The target is a bacterial acetyltransferase of the GNAT family: MPNTLFAVQIICEGVPIGMGRVIGDGGSFYQVVDIAVLPAHQGRGLGKRIMAAISDFIAREVPESAYVSLIADGEAYRLYEQFGFALTAPASQGMALKKTAG

The starting binder is a nanobody (VHH): QVQLVESGGGMVQPGGSLRLSCAASGFTFSNYYMSWVRRAPGKGPEWVSTIDDDGIVLSYAESVEGRFTISRDNAKNTLYLQMNSLKPEDTALYYCAKGKGKTYYFDYDYWGQGTQVTVSS

Predicted structure:
């Protein structure tokens, strides 16, 4: 992945069951993306383990002045809050455009 | 006393593969995160990959993601690095590094003498 700075995988008995990534420009702006654990393996604290690895990367490799963001689906914000992320509403609003092929 | 002994390095053509091993002794291997770190000629150490103590969480630097696979066998006290699609810029002395605990991936207290990997035509 050309813009992936840091990649995490969860492997169970040789099978990938979870992932996470940090993308960014190497300077000012970074995003945590693709945080996922397969449904059959949820509820085992694996999301926390992914975020612990990402948090260590951010602490050591991301410049102090950088902005690190993510988009949280549903109740997933509860996990991210444990690692220092905060909702930006109402001061800022998340906005998205889904690019679709013609 | 902690000992880490790397092996499996050698000379290979671009696009080739190598598998590195690291035999660990002198500590309870299964309690520690383990990492591969490399040092290219004239450069400082570069983190390559880390694996959690139970072998479930794996992480990789951008430069090797998709080409290298870290693994461990806690019954054999051995750390591995499978390196595929090797490039000349992968030429380096590769070290096995022991983490200080479970808190930080980039905090090492012991490493071996390294195994040389040379990728050239």

The site spans a target strand, L5 to C12, and a helical face carrying L46, R49, A52, A53, D56, F57 and R60, along with loop residues T4 and R44. Numbering is sequential along each chain, with no antibody scheme. All structures and outcomes here are computed predictions, and none comes from an assay.

The binder's I56 and L58 in CDR2, and framework Y60, make backbone hydrogen bonds to target I11, Q9 and A7, like one strand pairing with another. Binder D52 and D54 form salt bridges with target R49. From CDR3, Y105 lies against target F6 and A53, and F106 against target R60. Each candidate is built on and compared with the reference, meaning the best design so far.

## Candidate 1: I56N

I56N probably impairs binding severely. In the reference, binder I56 rests against target I10 while its backbone hydrogen bonds to target I11. The mutant has no reliable predicted pose. Asparagine could in principle keep that backbone bond, so I suspect the trouble is a short polar side chain beside a hydrophobic patch.

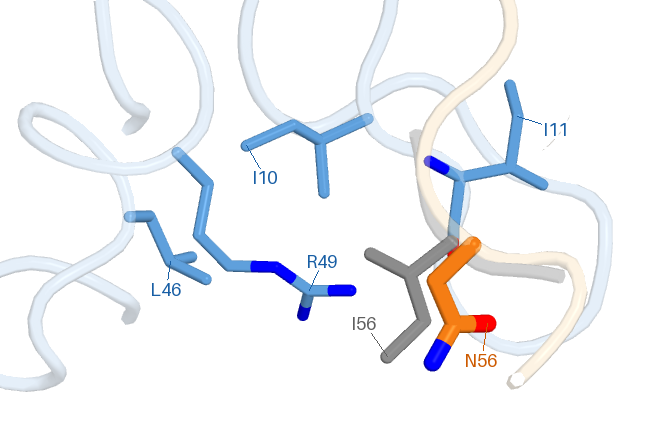
I56N, with the old side chain in gray, the new one in orange, and target I10, I11, L46 and R49 in blue. Throughout, dashed lines are the polar contacts of just the one model drawn; the text follows the consensus of the predictions, so the two can differ.

## Candidate 2: D53Q+V57M

The likely effect of D53Q+V57M is that binding gets much weaker. Binder D53 only grazes target R49, whereas binder V57 sits against both target I10 and R49, and the double mutant cannot be placed with confidence. Methionine may be too long for valine's spot, though neither mutation is tested alone.

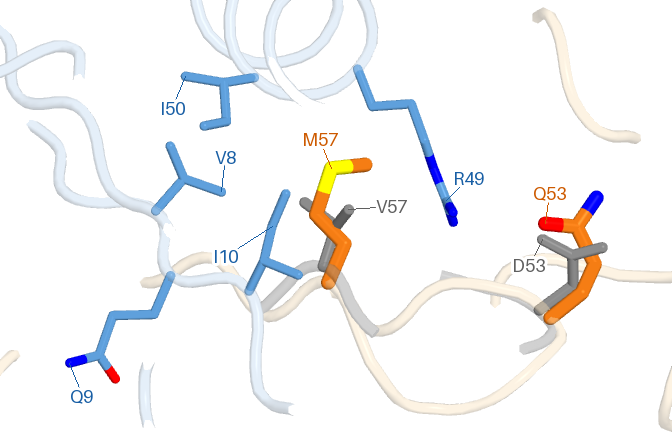
D53Q+V57M near target V8, Q9, I10, R49 and I50.

## Candidate 3: L58F+S59R

The predicted effect of L58F+S59R on binding is strongly negative. Binder L58 pairs its backbone with target Q9 and leans on target I11, while the small S59 lies against target F6. No convincing complex emerges once both are enlarged. Either could be crowding the paired strands.

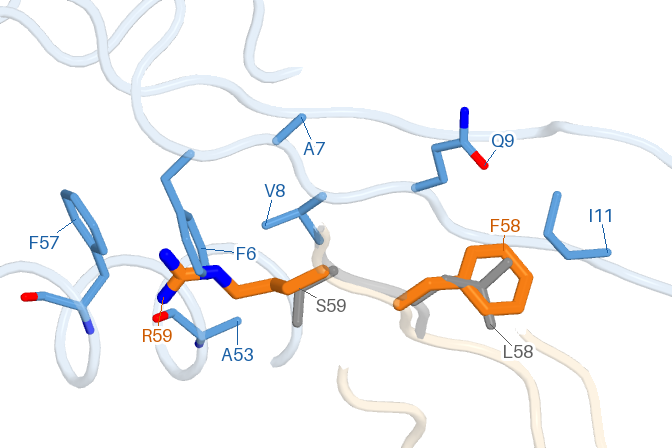
L58F+S59R laid onto the reference pose, near target F6, Q9, I11 and F57.

## Candidate 4: T103M

T103M probably weakens binding. Binder T103, in CDR3, makes only glancing contact with target D56, yet with methionine there the pose becomes uncertain. So little contact is at stake that it doesn't explain the loss.

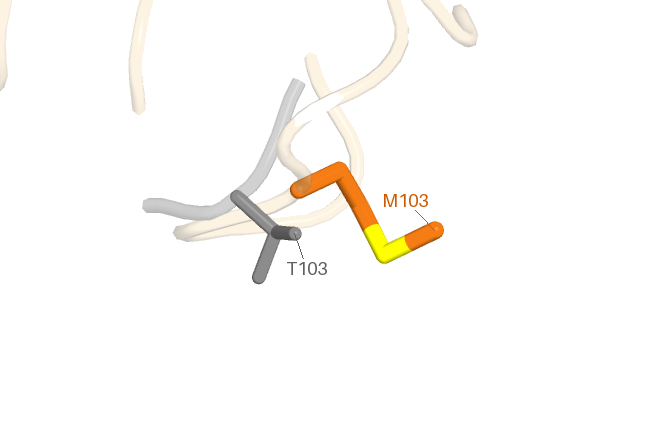
T103M, with no target residue close enough to be drawn.

## Candidate 5: V57Y+F106W

The predicted result of V57Y+F106W is far weaker binding. Binder V57 fits against target I10 and R49, and binder F106 against target R60. With larger aromatics at both positions, the prediction finds no dependable arrangement. Excess bulk is a reasonable guess, but I can't assign it to one position.

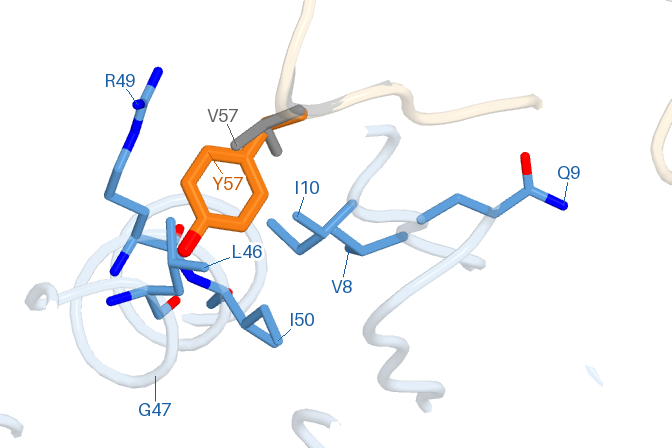
V57Y superimposed on the reference pose, near target I10, L46, R49 and I50.

## Candidate 6: K102R

The computed effect of K102R on binding is about neutral. Neither lysine nor arginine at binder position 102 holds a lasting contact with the target, and the swap preserves the positive charge, so a small effect makes sense. The starting design remains the reference.

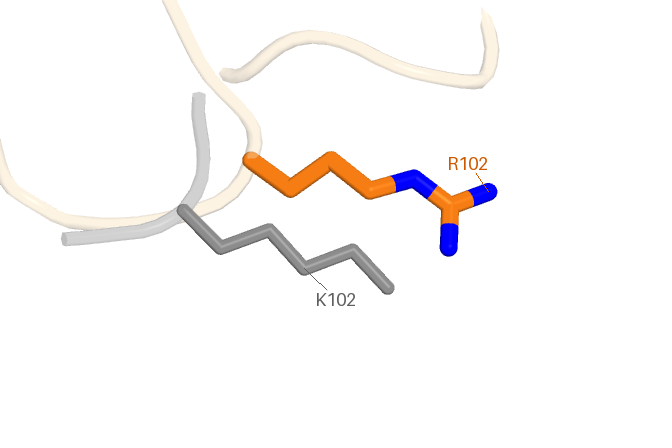
K102R, with no target residue within drawing range.

## Candidate 7: D107G

D107G probably costs a great deal of binding. Binder D107 just brushes target R60, but the glycine variant has no trustworthy pose. That slight contact hardly accounts for it. Glycine may loosen CDR3 next to F106, or the negative charge may help near the target's arginine.

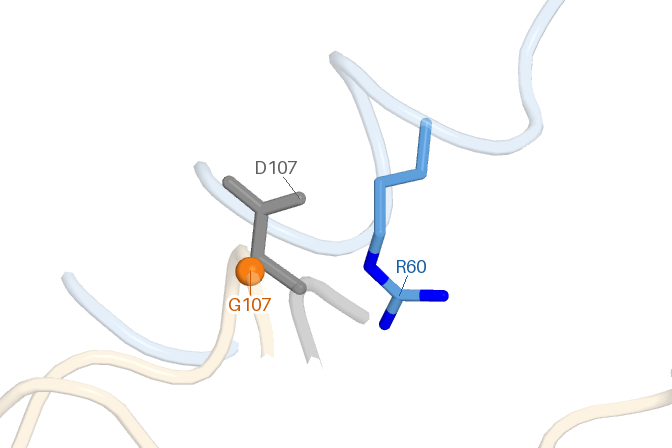
D107G beside target R60.

## Candidate 8: I56M

The likely effect of I56M is that binding gets stronger. Binder M56 keeps the backbone hydrogen bond to target I11 but gives up isoleucine's packing against target I10, and binder Y105 loses its contact with target F6. The contacts therefore don't explain the gain. Taken with I56N, it suggests that this position prefers a nonpolar side chain, which need not be branched. I56M is carried forward into the new reference.

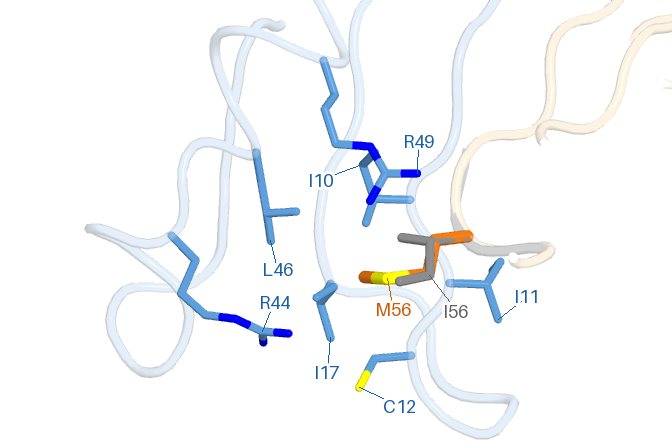
I56M among target I10, I11, C12, L46 and R49.

## Candidate 9: K102P+Y105R

The predicted effect of K102P+Y105R on binding is strongly positive. In the I56M reference, binder Y105 no longer has a stable contact with the target. R105 lies against target A53 and forms a salt bridge with target D56. Arginine suits this surface, since its aliphatic stem can cover the alanine while its charged tip reaches the aspartate one helical turn along.

Binder position 102 has no persistent contact before or after, although proline might stiffen the loop. This candidate can't divide the credit, and both mutations join I56M in the reference.

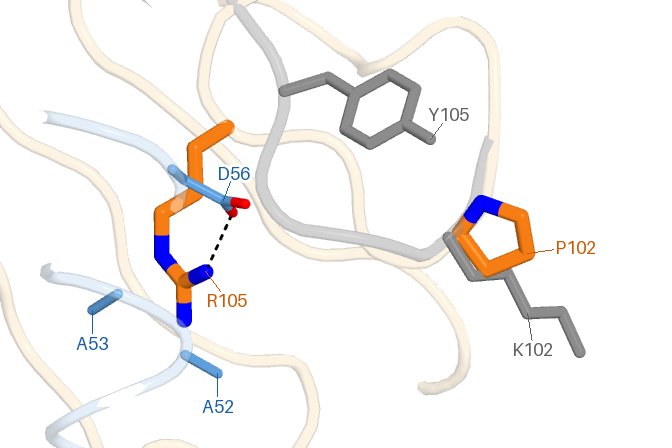
K102P+Y105R with target A52, A53 and D56.

## Candidate 10: D54R

D54R probably damages binding badly. Binder D54 is one of the aspartates salt-bridged to target R49, and reversing its charge leaves no credible pose. The simplest reading is that an attraction has become a repulsion between arginines.

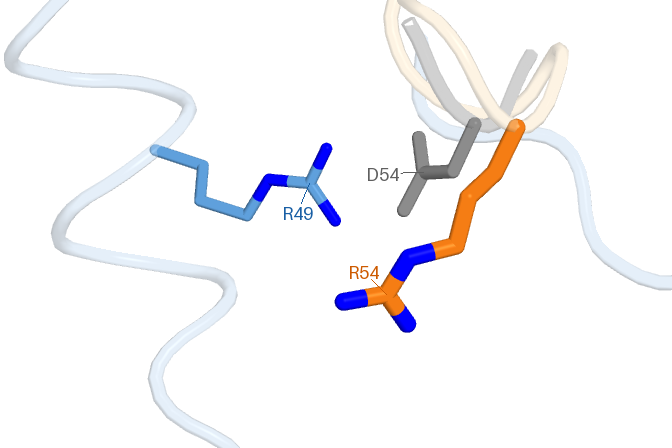
D54R next to target R49.

## Candidate 11: D53V+T103Y

With D53V+T103Y, the expected result is weaker binding. Binder D53 and T103 lightly touch target R49 and D56 respectively, and neither replacement keeps a regular contact. The pair seems to add hydrophobic surface without burying it against the target, but which mutation matters more is unresolved.

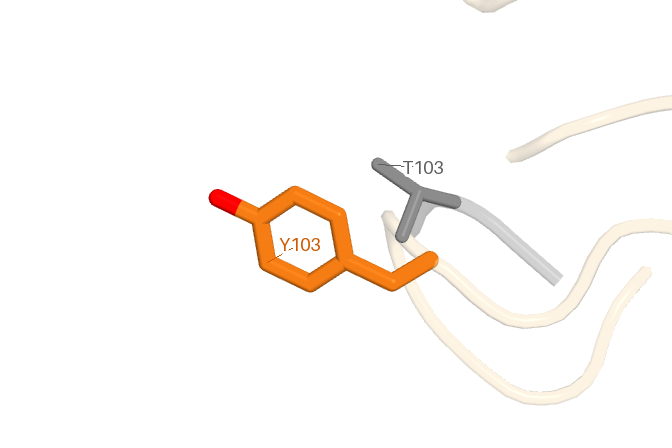
T103Y, with no target residue near enough to show.

## Candidate 12: R105L

The modelled effect of R105L on binding is strongly negative. Binder L105 loses both the salt bridge to target D56, which it now only skims, and the packing against target A53. Elsewhere, binder M56 gains contact with target I10 and binder F106 gains a backbone hydrogen bond to target R60, but these apparently don't compensate. Hydrophobicity alone looks insufficient at 105.

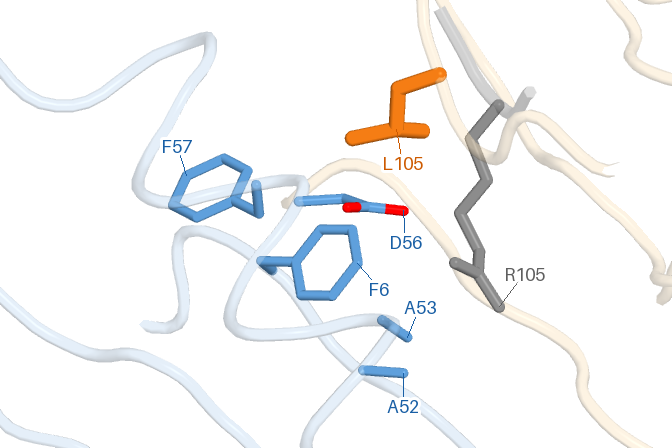
R105L with target F6, A52, A53, D56 and F57.

## Candidate 13: R105Y

R105Y probably weakens binding sharply. The restored binder tyrosine lies against target D56 and makes a backbone hydrogen bond to it, but the salt bridge and the contact with target A53 are gone. Because P102 stays in place, this reversion isolates position 105: the proline is not enough to deliver the predicted gain of candidate 9 without the arginine.

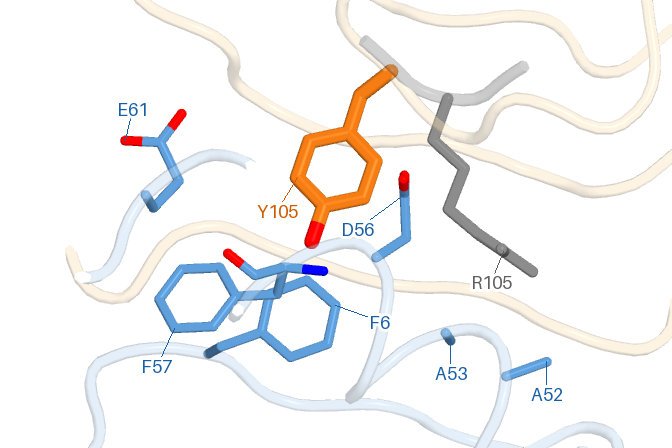
R105Y near target F6, A53, D56, F57 and E61.

## Candidate 14: V57W

The likely effect of V57W is that binding gets far weaker. Binder V57 nestles against target I10 and R49, where strand and helix meet, and the tryptophan variant cannot be reliably positioned. This time the mutation stands alone, which supports the idea that there is little spare room here.

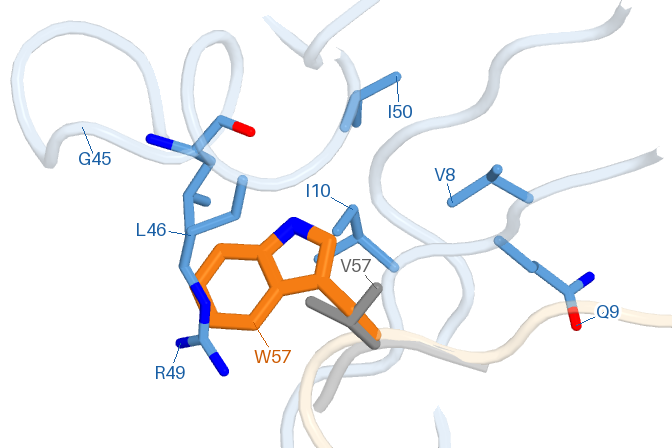
V57W overlaid on the reference pose, among target V8, I10, L46, R49 and I50.

## Candidate 15: V57E

The expected effect of V57E on binding is strongly negative. Binder E57 contacts target V8 and I10 and forms a salt bridge with target R49, and binder S59 picks up target V8. Meanwhile, binder D54 loses its own bridge to R49.

My inference is that glutamate merely takes over an existing partner, while paying to shed water in a partly hydrophobic spot. New contacts can look attractive and still be a poor trade.

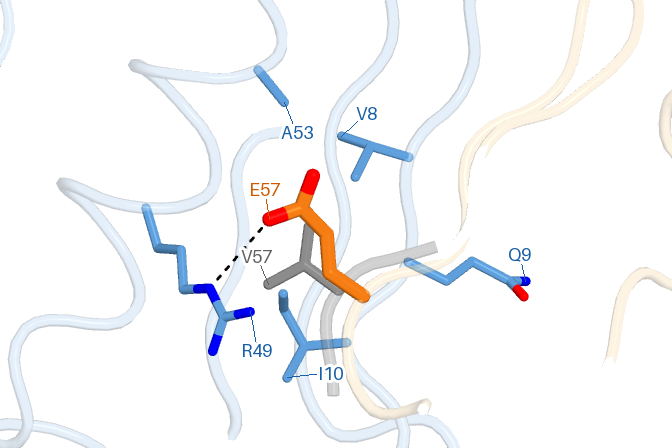
V57E with target V8, Q9, I10, R49 and A53.

## Candidate 16: V57F+L58D

V57F+L58D probably impairs binding heavily. In the reference, these two binder residues cover target I10, R49 and I11, and L58 hydrogen bonds to the backbone of target Q9. The mutant yields no well-defined complex. Phenylalanine may be too bulky, and aspartate puts a charge beside target I11, so either could be responsible.

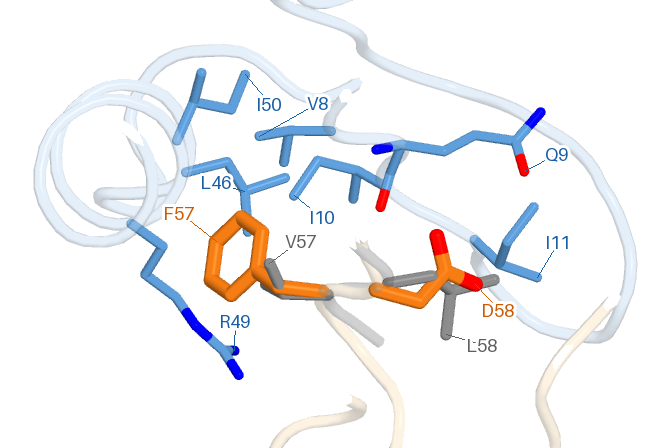
V57F+L58D placed on the reference pose, near target Q9, I10, I11 and R49.

## Candidate 17: F106P

The predicted consequence of F106P is much weaker binding. In the current reference, binder F106 spreads across target D56, F57 and R60. Proline keeps only a faint contact with R60, and binder R105 also slips off target A53. Losing the broad ring plausibly does the harm, and proline's restricted backbone may disturb its neighbour too.

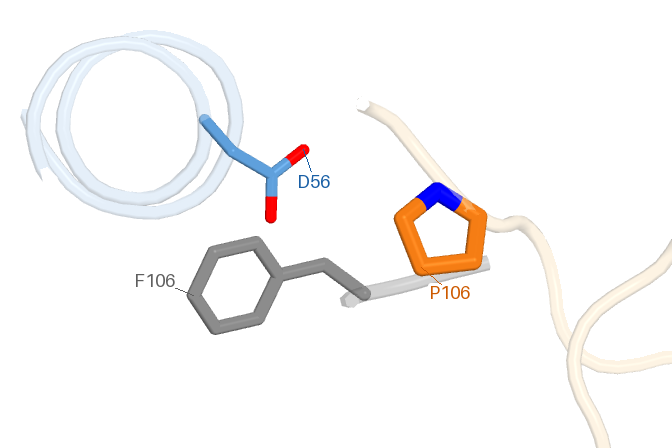
F106P near target D56, with the old binder laid onto the new pose.

## Candidate 18: S59Y+R105K

The predicted effect of S59Y+R105K on binding is very unfavorable. Binder S59 sits against target F6 and binder R105 engages target A53 and D56, but the mutant's pose is too uncertain to read. Tyrosine may not fit in serine's space, and lysine keeps the charge without arginine's flat, hydrogen-bonding head. With both changed, I can't say whether lysine alone would serve.

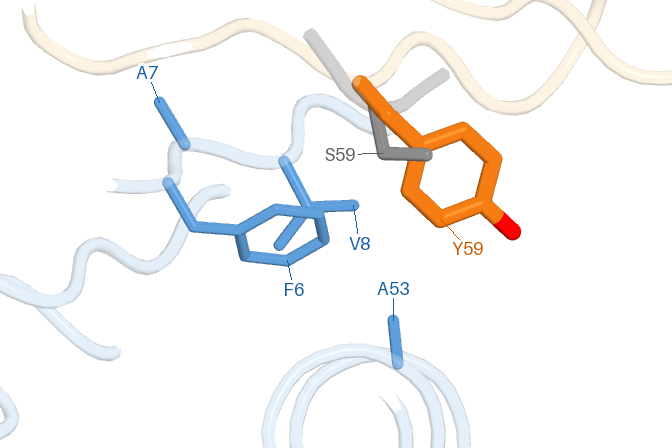
S59Y with target F6, A7, V8 and A53.

## Candidate 19: R105N

R105N is predicted to reduce binding substantially. The short, neutral binder N105 scarcely reaches target D56, losing the salt bridge and the contact with target A53, and binder F106 comes away from target F57. New contacts from binder S59 to target V8 and from binder Y104 to target D56 don't appear to make up for it. As with leucine and tyrosine, the missing charge is a plausible cause.

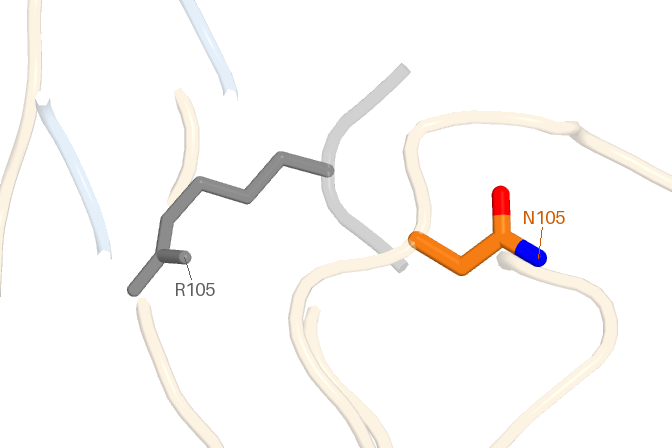
R105N, with the old binder laid onto the new pose and no target residue close enough to be drawn.

## The final design and what the target wants

The best design is candidate 9, which carries I56M+K102P+Y105R: QVQLVESGGGMVQPGGSLRLSCAASGFTFSNYYMSWVRRAPGKGPEWVSTIDDDGMVLSYAESVEGRFTISRDNAKNTLYLQMNSLKPEDTALYYCAKGKGPTYRFDYDYWGQGTQVTVSS

It is predicted to bind far better than the starting nanobody, and its interface is modelled with confidence.

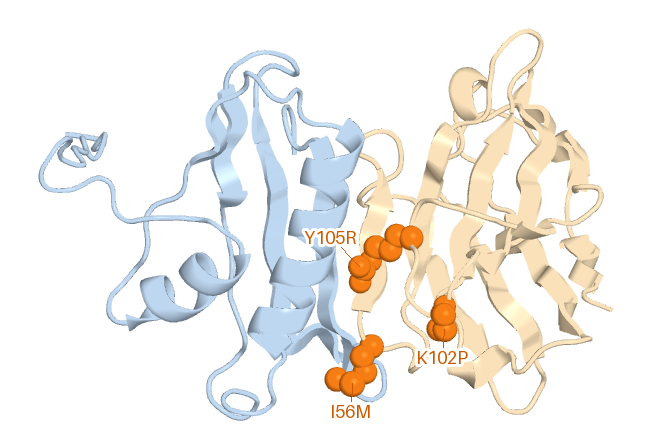
The whole final complex, with the target in pale blue, the binder in pale orange, and side chains that differ from the start as orange spheres.

Along the target strand, the predictions favor backbone pairing from binder positions 56, 58, 60 and 62 to target I11, Q9, A7 and L5, with binder W47 and S59 against target F6 and binder E65 against target A7. On the binder, methionine does best of the residues tried at 56, and compact, nonpolar valine does best at 57. L58 and the small S59 look worth keeping, though they are only changed alongside other mutations.

On the helix, the predictions favor complementary charges: binder D52 and D54 for target R49, and binder R105 reaching over target A53 to D56. Next to it, the aromatic ring of binder F106 covers target D56, F57 and R60. Binder P102 is compatible with this arrangement, but its own contribution is unknown.

The binder changes they argue against are a short polar residue at 56, bulk or negative charge at 57, positive charge at 54, uncharged residues at 105, proline at 106 and glycine at 107. Even lightly contacting positions such as binder T103 deserve caution.